A binder for this site on a DUF4288 domain-containing protein from Streptomyces faces a mixed chemical problem. The target's loops present aromatic rings and exposed backbone, while the neighbouring strands carry acidic, basic and hydroxyl groups. Covering the rings sheds water favourably, but covering the polar groups has a cost unless they find new partners.

Target sequence: MSEWYVLVETNNGWSDGNWLLHDKVHVAGGREQAVARAEELTRSNVERRTGDDPHRGHLVFRTSETSWLLEFTKSRWSEPFDHATEDSSYARISVAELISSAEARPVERPAPEKGRLRRAFGG

Starting binder, a nanobody: QLQLVESGGGLVQAGGSLRLSCTASGSYKRIGWFRQGPGKEREFVAYINASNGYTYYADSVKGRFTISRDNAKNTLYLQMNSLKSEDTAVYYCAAFSYDGDDLTAVWGKGTRVTVSS

Folding the sequences together gives this model.
Amino acid sequence: MSEWYVLVETNNGWSDGNWLLHDKVHVAGGREQAVARAEELTRSNVERRTGDDPHRGHLVFRTSETSWLLEFTKSRWSEPFDHATEDSSYARISVAELISSAEARPVERPAPEKGRLRRAFGG
Amino acid sequence: QLQLVESGGGLVQAGGSLRLSCTASGSYKRIGWFRQGPGKEREFVAYINASNGYTYYADSVKGRFTISRDNAKNTLYLQMNSLKSEDTAVYYCAAFSYDGDDLTAVWGKGTRVTVSS
């Protein structure tokens, strides 16, 4: 049985920012249902992130039949700048089939350490 | 807490070149250079927007100054060419971040550039 997901990754546009897996959305049915869900999530993300604010914008790229890149923009005027500035953040939405899984067994509580003095500071 | 350390200032002849550096101890959304000349208000020079990689320049420095960043060293550079006496100023590195619409700014202590004729 194939398991289909929509993956949502985000990048908030900081100088050390990374792509983070924000959501794994399970979709009942097959690949076509997952594509329909991905298109819905794309539209709702655009609506949520831009709303009716004229100083927020977006770009939606279809990067394949099953993947999208979203860029969200915000224009601002803040001291000490003497002009409008613009910042970006990003999302990637893709359809994926789960092809392998194994759950990690939770670690059990470690036994108390006996007789050892722990050095808790550096130097 | 983000700290910025500028270096590279000095005395240079008009028409000459100088490169400023700014090392950051943390992350930001935007980083750039401002300057304050004698008896003047602090003014924008250039910045890099970390979120999209775009650079912006004040009209007075376009074509002469180039801003760039070395991500591995978390260091910002300002290459200043064709320097004029009007470029004499204390140059400040500044980093900016936003929480919603609120701007937070961190400033370096500045590095002095003097352009002699």

All structures and outcomes here are computed, and none comes from a binding measurement. Residues are numbered sequentially along each chain, without an antibody numbering scheme. Each design is made from, and compared with, the best so far, called the working design.

Problem: In the starting binder, Tyr28 lies against target Ser15 and hydrogen-bonds to it through the backbone, while Phe96 rests on target Pro80 and Phe81. What does Tyr28Gly/Phe96Leu do?

Solution: Predicted binding is much weaker, and the edits are dropped. No reliable bound structure emerges. Glycine may loosen the binder's loop, and leucine may cover the target's rings less well, but the two effects cannot be separated.

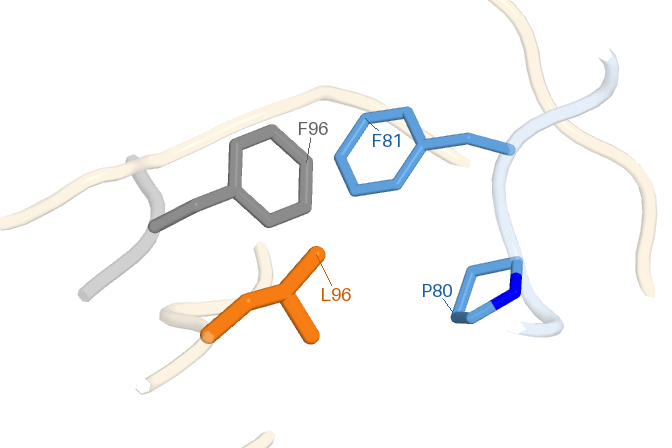
Phe96Leu beside target Pro80 and Phe81, with the old side chain gray, the new one orange and target residues blue. The close-ups each come from a single predicted structure, whose polar contacts are dashed; a bond that most other predictions lack is treated as absent in the text.

Problem: Binder Ser51 touches target Gly13 and Ser88 and hydrogen-bonds with both and with Tyr90. Binder Tyr54 has no steady partner. How does Ser51Gly/Tyr54Arg fare?

Solution: Predicted affinity is about the same, so the working design stays. Gly51 keeps only the backbone bond to target Gly13, and Arg54 forms a salt bridge with target Glu86. The changes may offset each other, or both may matter little.

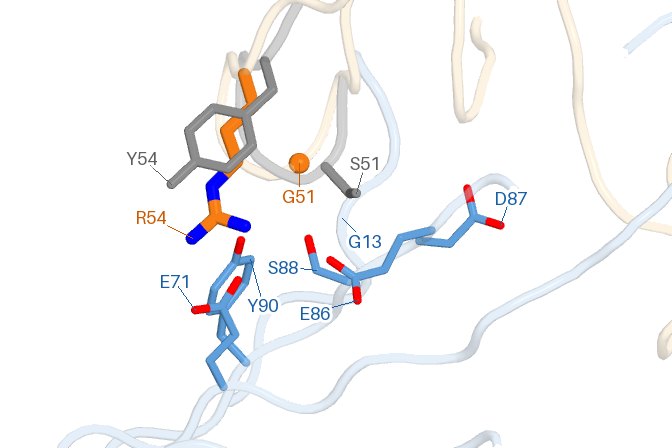
Ser51Gly/Tyr54Arg with target Gly13, Glu86, Ser88 and Tyr90.

Problem: Binder Lys29 hydrogen-bonds to the backbone of target Asn12 and lies against Gly13 and Trp14. Binder Ser97 also touches that tryptophan. What follows from Lys29Ile/Ser97Thr?

Solution: The predicted effect is positive, and both edits enter the working design. Ile29 gives up the hydrogen bond but contacts target Gly13, Trp14 and Asp87, while Thr97 stays on Trp14. Binder Tyr98 gains hydrogen bonds to target Arg76 and Asp87, and binder Gly100 loses its bond to Arg76. The two branched side chains may make a firmer seat for the tryptophan.

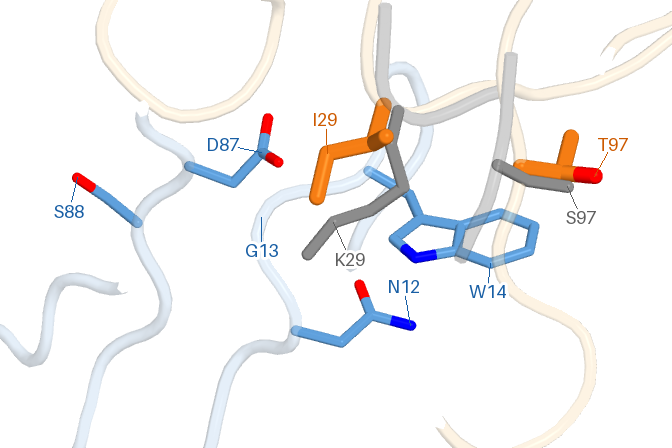
Lys29Ile/Ser97Thr with target Asn12, Gly13, Trp14 and Asp87.

Problem: Binder Tyr28 holds target Ser15, and binder Tyr56 touches target His83. Binder Arg30 contacts target Phe81, hydrogen-bonds to Thr85 and forms a salt bridge with Asp87. What happens with Tyr28Val/Arg30Val/Tyr56Phe?

Solution: This design comes out far behind in the prediction and is set aside. Its placement on the target is uncertain. Valine cannot reproduce arginine's polar contacts, but the edits at 28 and 56 could also be responsible.

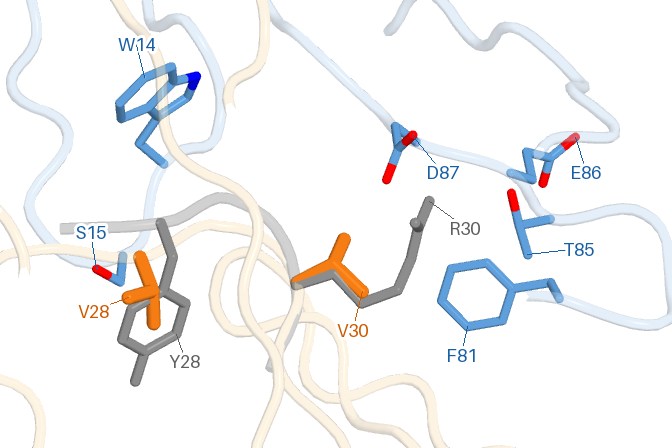
Arg30Val and Tyr28Val overlaid on the earlier pose, near target Ser15, Phe81, Thr85 and Asp87.

Problem: Binder Ile29 sits against target Gly13, Trp14 and Asp87, and binder Tyr56 against target His83. What is the effect of Ile29Thr/Tyr56Lys?

Solution: Predicted affinity decreases, and neither edit is kept. Lys56 still reaches target His83, but Thr29 touches only target Trp14. Binder Asn49 and Tyr98 lose hydrogen bonds to target Asp87, and binder Arg30 sits near the like charge of target Arg76. The smaller, more polar threonine may fill its space less well.

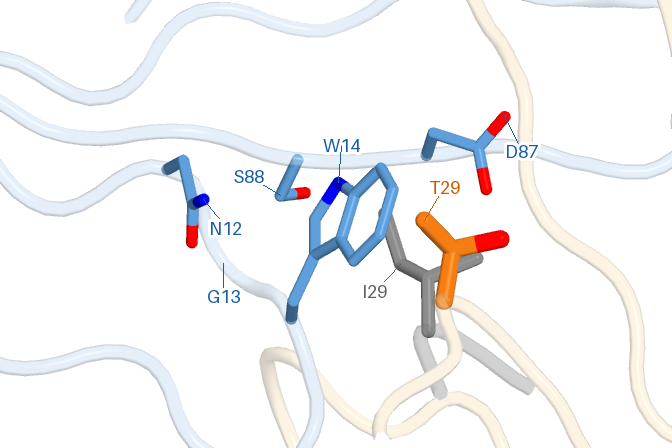
Ile29Thr with target Gly13, Trp14 and Asp87.

Problem: Binder Ile29 and Tyr98 both contact target Trp14 and Asp87, with the tyrosine hydrogen-bonding to target Arg76 and Asp87. Binder Ala50 touches target Ser15. How does Ile29Lys/Ala50Ser/Tyr98Phe compare?

Solution: The predicted effect is strongly negative, leaving the working design unchanged. There is no dependable structure to inspect. Making positions 29 and 50 polar may disturb packing on the target loop, although the missing tyrosine hydroxyl could contribute.

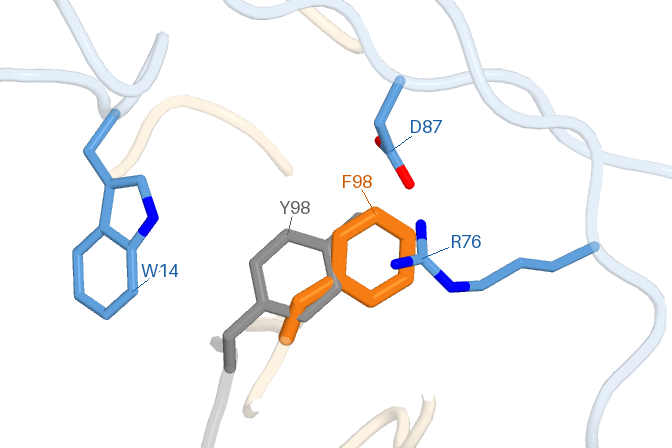
Tyr98Phe overlaid on the earlier pose, with target Trp14, Arg76 and Asp87.

Problem: Binder Tyr98 spans target Trp14, Arg76 and Asp87, whereas binder Asp101 only grazes Arg76. What does Tyr98Gln/Asp101Gln do?

Solution: Predicted binding is weaker, so the edits are discarded. Gln98 retains just a hydrogen bond to target Arg76, while Gln101 bonds to target Arg56, Lys74 and Arg76. Binder Ile29 and Asn49 lose contacts with target Asp87. The new hydrogen bonds apparently do not make up for the lost aromatic packing.

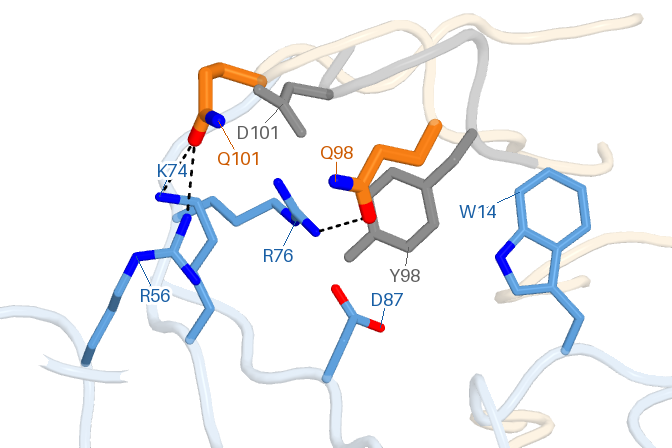
Tyr98Gln/Asp101Gln with target Trp14, Arg56, Lys74, Arg76 and Asp87.

Problem: Binder Arg30 touches target Phe81, bonds to Thr85 and pairs with Asp87. Binder Tyr98 hydrogen-bonds to target Arg76 and Asp87. Where does Arg30Tyr/Tyr98Phe land?

Solution: It comes out roughly level in the prediction and is not adopted. Tyr30 contacts the same three target residues, hydrogen-bonding to Thr85 and Asp87. Phe98 preserves the ring's packing without its hydrogen bonds. This suggests that neither the salt bridge at 30 nor the hydroxyl at 98 is essential.

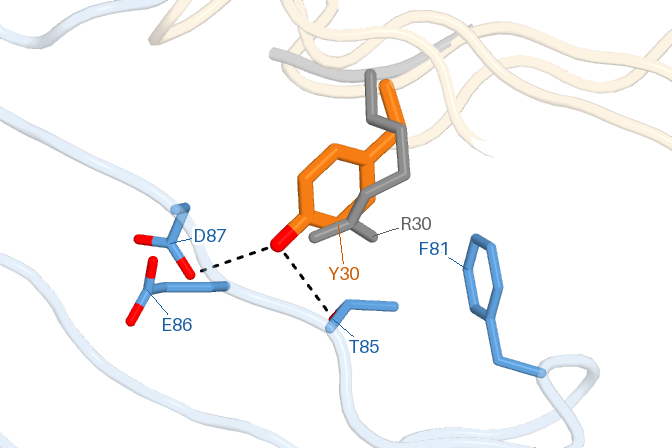
Arg30Tyr with target Phe81, Thr85 and Asp87.

Problem: Binder Tyr28 and Ile29 line the target loop from Gly13 to Ser15, and binder Tyr56 meets target His83. What comes of Tyr28Leu/Ile29Tyr/Tyr56Asn?

Solution: Predicted affinity decreases sharply, and the working design stands. With no trustworthy pose, contacts cannot explain the result. A tyrosine at 29 might crowd the loop, or leucine might substitute poorly for the ring at 28.

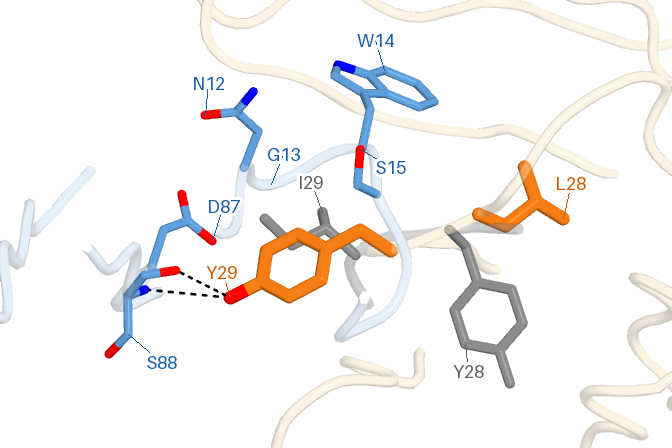
Ile29Tyr and Tyr28Leu with target Gly13, Trp14, Ser15 and Asp87.

Problem: Binder Ile29 and Thr97 both rest on target Trp14, and binder Ala50 on target Ser15. How does Ile29Lys/Ala50Ser/Thr97Ser perform?

Solution: It falls far behind in the prediction, with no settled binding position, and is dropped. Two edits restore starting residues, so this is the starting nanobody plus Ala50Ser. That points to a cost for serine at 50, perhaps because its hydroxyl fits poorly beside target Ser15.

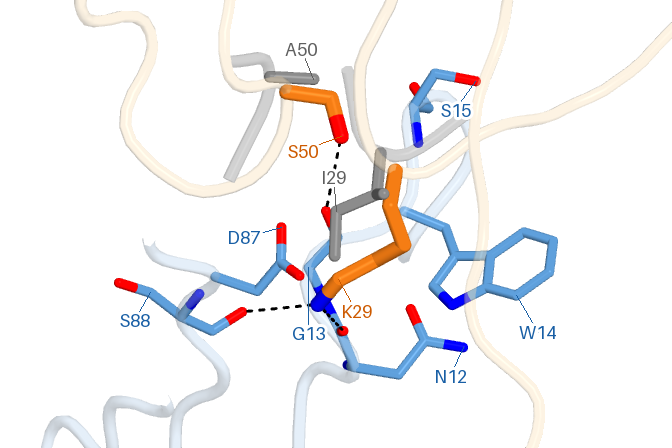
Ile29Lys and Ala50Ser with target Gly13, Trp14 and Ser15.

Problem: Binder Tyr28 pairs with the backbone of target Ser15, while binder Tyr47 lies on target Phe81 and Thr85. What is the effect of Tyr28Arg/Tyr47Val?

Solution: Binding is predicted to be much weaker, and neither edit is retained. The complex is too uncertain to read. Removing rings from two separate parts of the interface plausibly costs support at either or both.

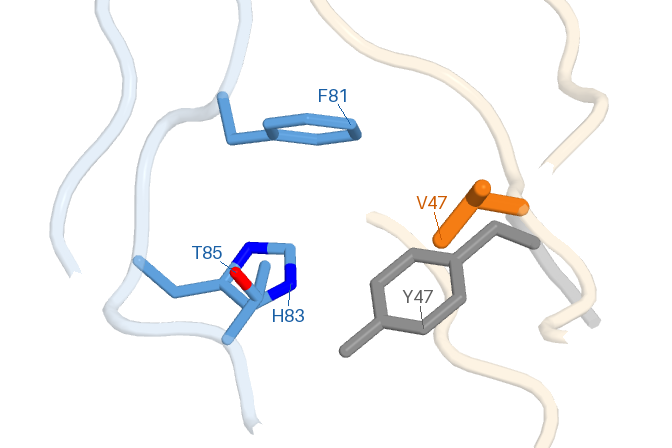
Tyr47Val with target Phe81, His83 and Thr85.

Problem: Binder Arg30 touches target Phe81 and makes polar contacts with Thr85 and Asp87. Binder Ser51 bonds with target Gly13, Ser88 and Tyr90. What happens with Arg30Leu/Ser51Gly?

Solution: Predicted affinity increases greatly, and this becomes the working design. Leu30 lies against target Thr85 and Asp87, and Gly51 keeps the backbone bond to target Gly13. Binder Tyr47 gains a hydrogen bond to the backbone of target Glu86, while binder Asn49 trades its bond to target Asp87 for packing there and a bond to Ser88. Binder Ser27 and Tyr98 each lose a hydrogen bond.

The smaller residues may together let the binder settle against the target strand. Charge removal alone seems insufficient, since the Tyr30 design was level. So was the earlier Gly51 design, and neither edit is tested alone.

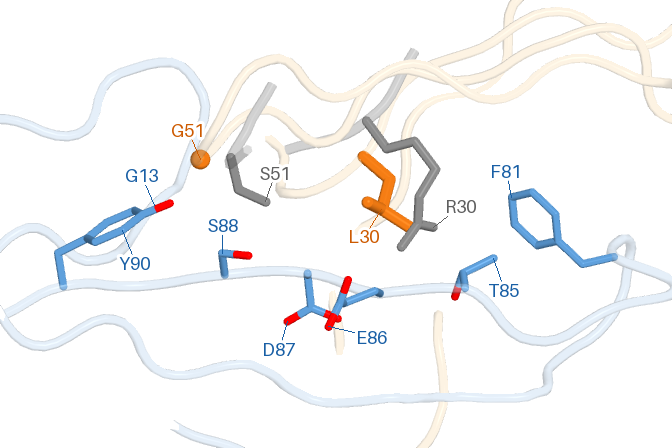
Arg30Leu/Ser51Gly with target Gly13, Thr85, Glu86, Asp87 and Ser88.

Problem: Binder Ile29 now contacts target Trp14 and Asp87, binder Gly51 bonds to target Gly13, and binder Tyr98 rests on target Trp14 and Arg76. What does Ile29Lys/Gly51Ser/Tyr98Phe do?

Solution: A large negative effect is predicted, so the edits are left behind. Lys29 forms a salt bridge with target Asp87 and bonds to the backbone of Asn12 and Ser88. Ser51 touches target Gly13, Ser88 and Tyr90, while Phe98 leaves target Trp14. Binder Leu30 and Asn49 lose their packing against target Asp87, and binder Tyr47 its bond to Glu86. The close fit along the strand may be worth more than the added polar contacts.

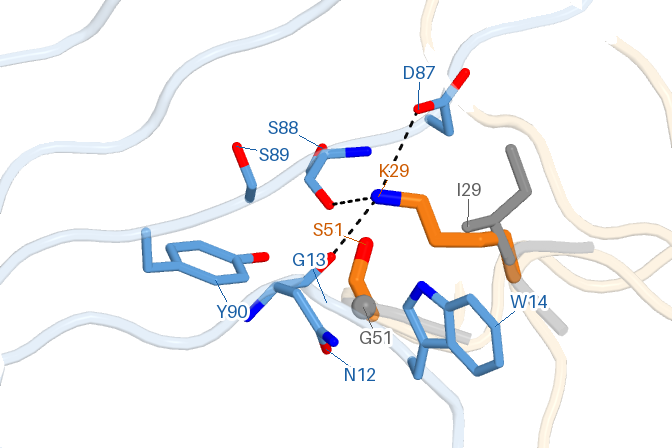
Ile29Lys and Gly51Ser with target Asn12, Trp14, Asp87, Ser88 and Tyr90.

Problem: Binder Ser27 touches target Asp16, binder Asn52 hydrogen-bonds to target Ser88, and binder Tyr54 makes no lasting contact. How does Ser27Leu/Asn52Ser/Tyr54Lys fare?

Solution: It comes out ahead in the prediction, and all three edits are carried forward. Leu27 reaches target Trp14 as well as Asp16, while Ser52 and Lys54 only skim the target. Extra cover for the tryptophan is a plausible reason, though lysine near target Glu86 may also help.

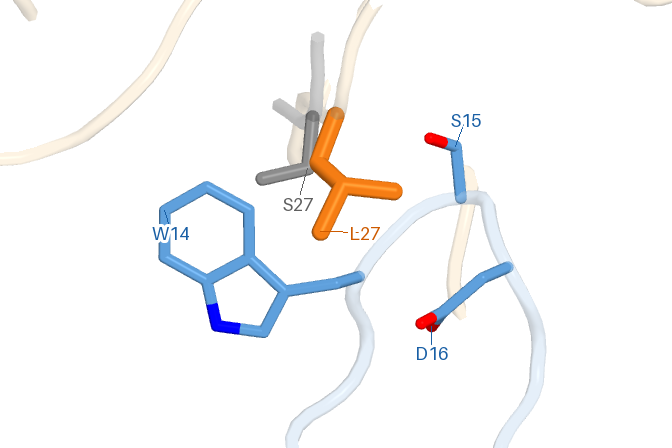
Ser27Leu with target Trp14, Ser15 and Asp16.

Problem: Binder Ile29 and Leu30 both contact target Asp87, with the former also on Trp14 and the latter on Thr85. What follows from Ile29Lys/Leu30Met?

Solution: Predicted binding is weaker, and the working design holds. Lys29 again pairs with target Asp87, and Met30 touches target Phe81 and Thr85 but not Asp87. Binder Tyr47 again loses its bond to target Glu86, and binder Asn49 its packing on Asp87. As before, a new salt bridge seems not to compensate for a disturbed fit along the strand.

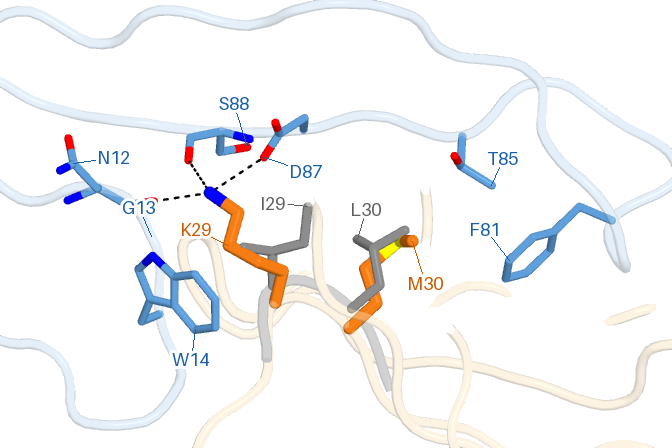
Ile29Lys/Leu30Met with target Trp14, Phe81, Thr85 and Asp87.

Problem: Binder Tyr28 and Ala50 both lie against target Ser15. What is the effect of Tyr28Met/Ala50Gln?

Solution: Predicted affinity decreases steeply, and the edits are rejected. No convincing pose remains. Glutamine may be too large for alanine's place, and methionine may not support the backbone pairing as tyrosine does.

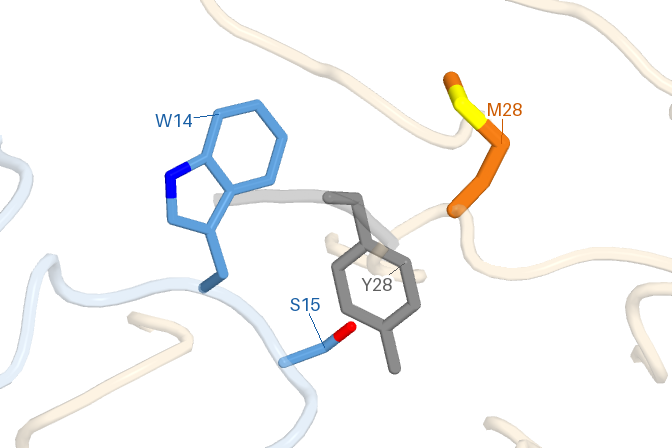
Tyr28Met overlaid on the earlier pose, beside target Trp14 and Ser15.

Problem: Binder Gly26 makes only glancing contact with target Ser15, and binder Thr97 sits on target Trp14. How does Gly26Ala/Thr97Val compare?

Solution: The prediction puts it far behind, and it is not kept. No reliable contacts are available to explain why such small edits cost so much. The loop may need glycine's backbone freedom, or threonine's hydroxyl may help shape the binder.

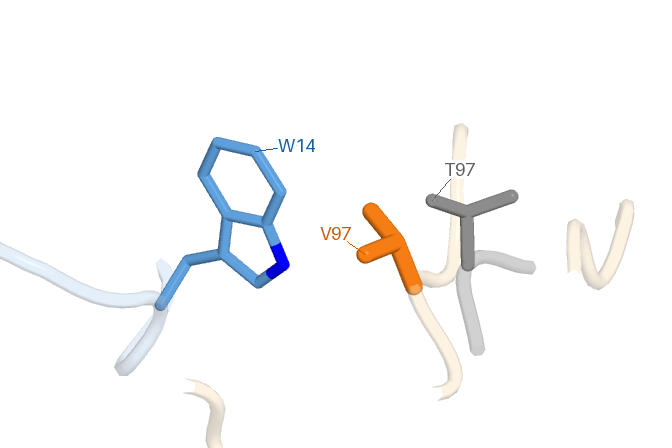
Thr97Val beside target Trp14.

The best design overall carries Ser27Leu/Lys29Ile/Arg30Leu/Ser51Gly/Asn52Ser/Tyr54Lys/Ser97Thr. Its predicted binding is much stronger than that of the starting nanobody, and its interface is modelled with confidence.

Final sequence: QLQLVESGGGLVQAGGSLRLSCTASGLYILIGWFRQGPGKEREFVAYINAGSGKTYYADSVKGRFTISRDNAKNTLYLQMNSLKSEDTAVYYCAAFTYDGDDLTAVWGKGTRVTVSS

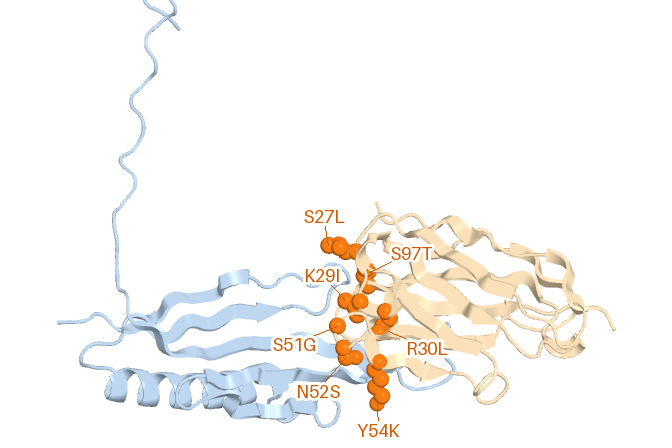
The whole final complex, with the target pale blue, the binder pale orange and side chains that differ from the start as orange spheres.

The predictions favor a binder that surrounds target Trp14 with largely nonpolar surface, supplied here by Leu27, Ile29, Thr97 and an aromatic ring at 98. Backbone hydrogen bonds secure the same loop, from binder Tyr28 to target Ser15 and from binder Gly51 to target Gly13, with a small alanine at binder position 50.

Along the target strand from Thr85 to Ser88, they favor close packing by binder Ile29 and Leu30, combined with Gly51, while binder Tyr47 and Asn49 provide hydrogen bonds. Target Pro80 and Phe81 meet a group of binder rings, Phe34, Phe44, Tyr47, Phe96 and Trp107, whose individual importance remains untested.

The predictions argue against trading this packing for extra polar contacts, as with lysine at 29 or glutamine at 98, and a salt bridge to target Asp87 appears unnecessary. Every design that replaces binder Tyr28 or Ala50 falls far behind, as does Gly26Ala/Thr97Val. Because those edits come in groups, the blame cannot be fully assigned, and the cautious choice is to keep all four residues.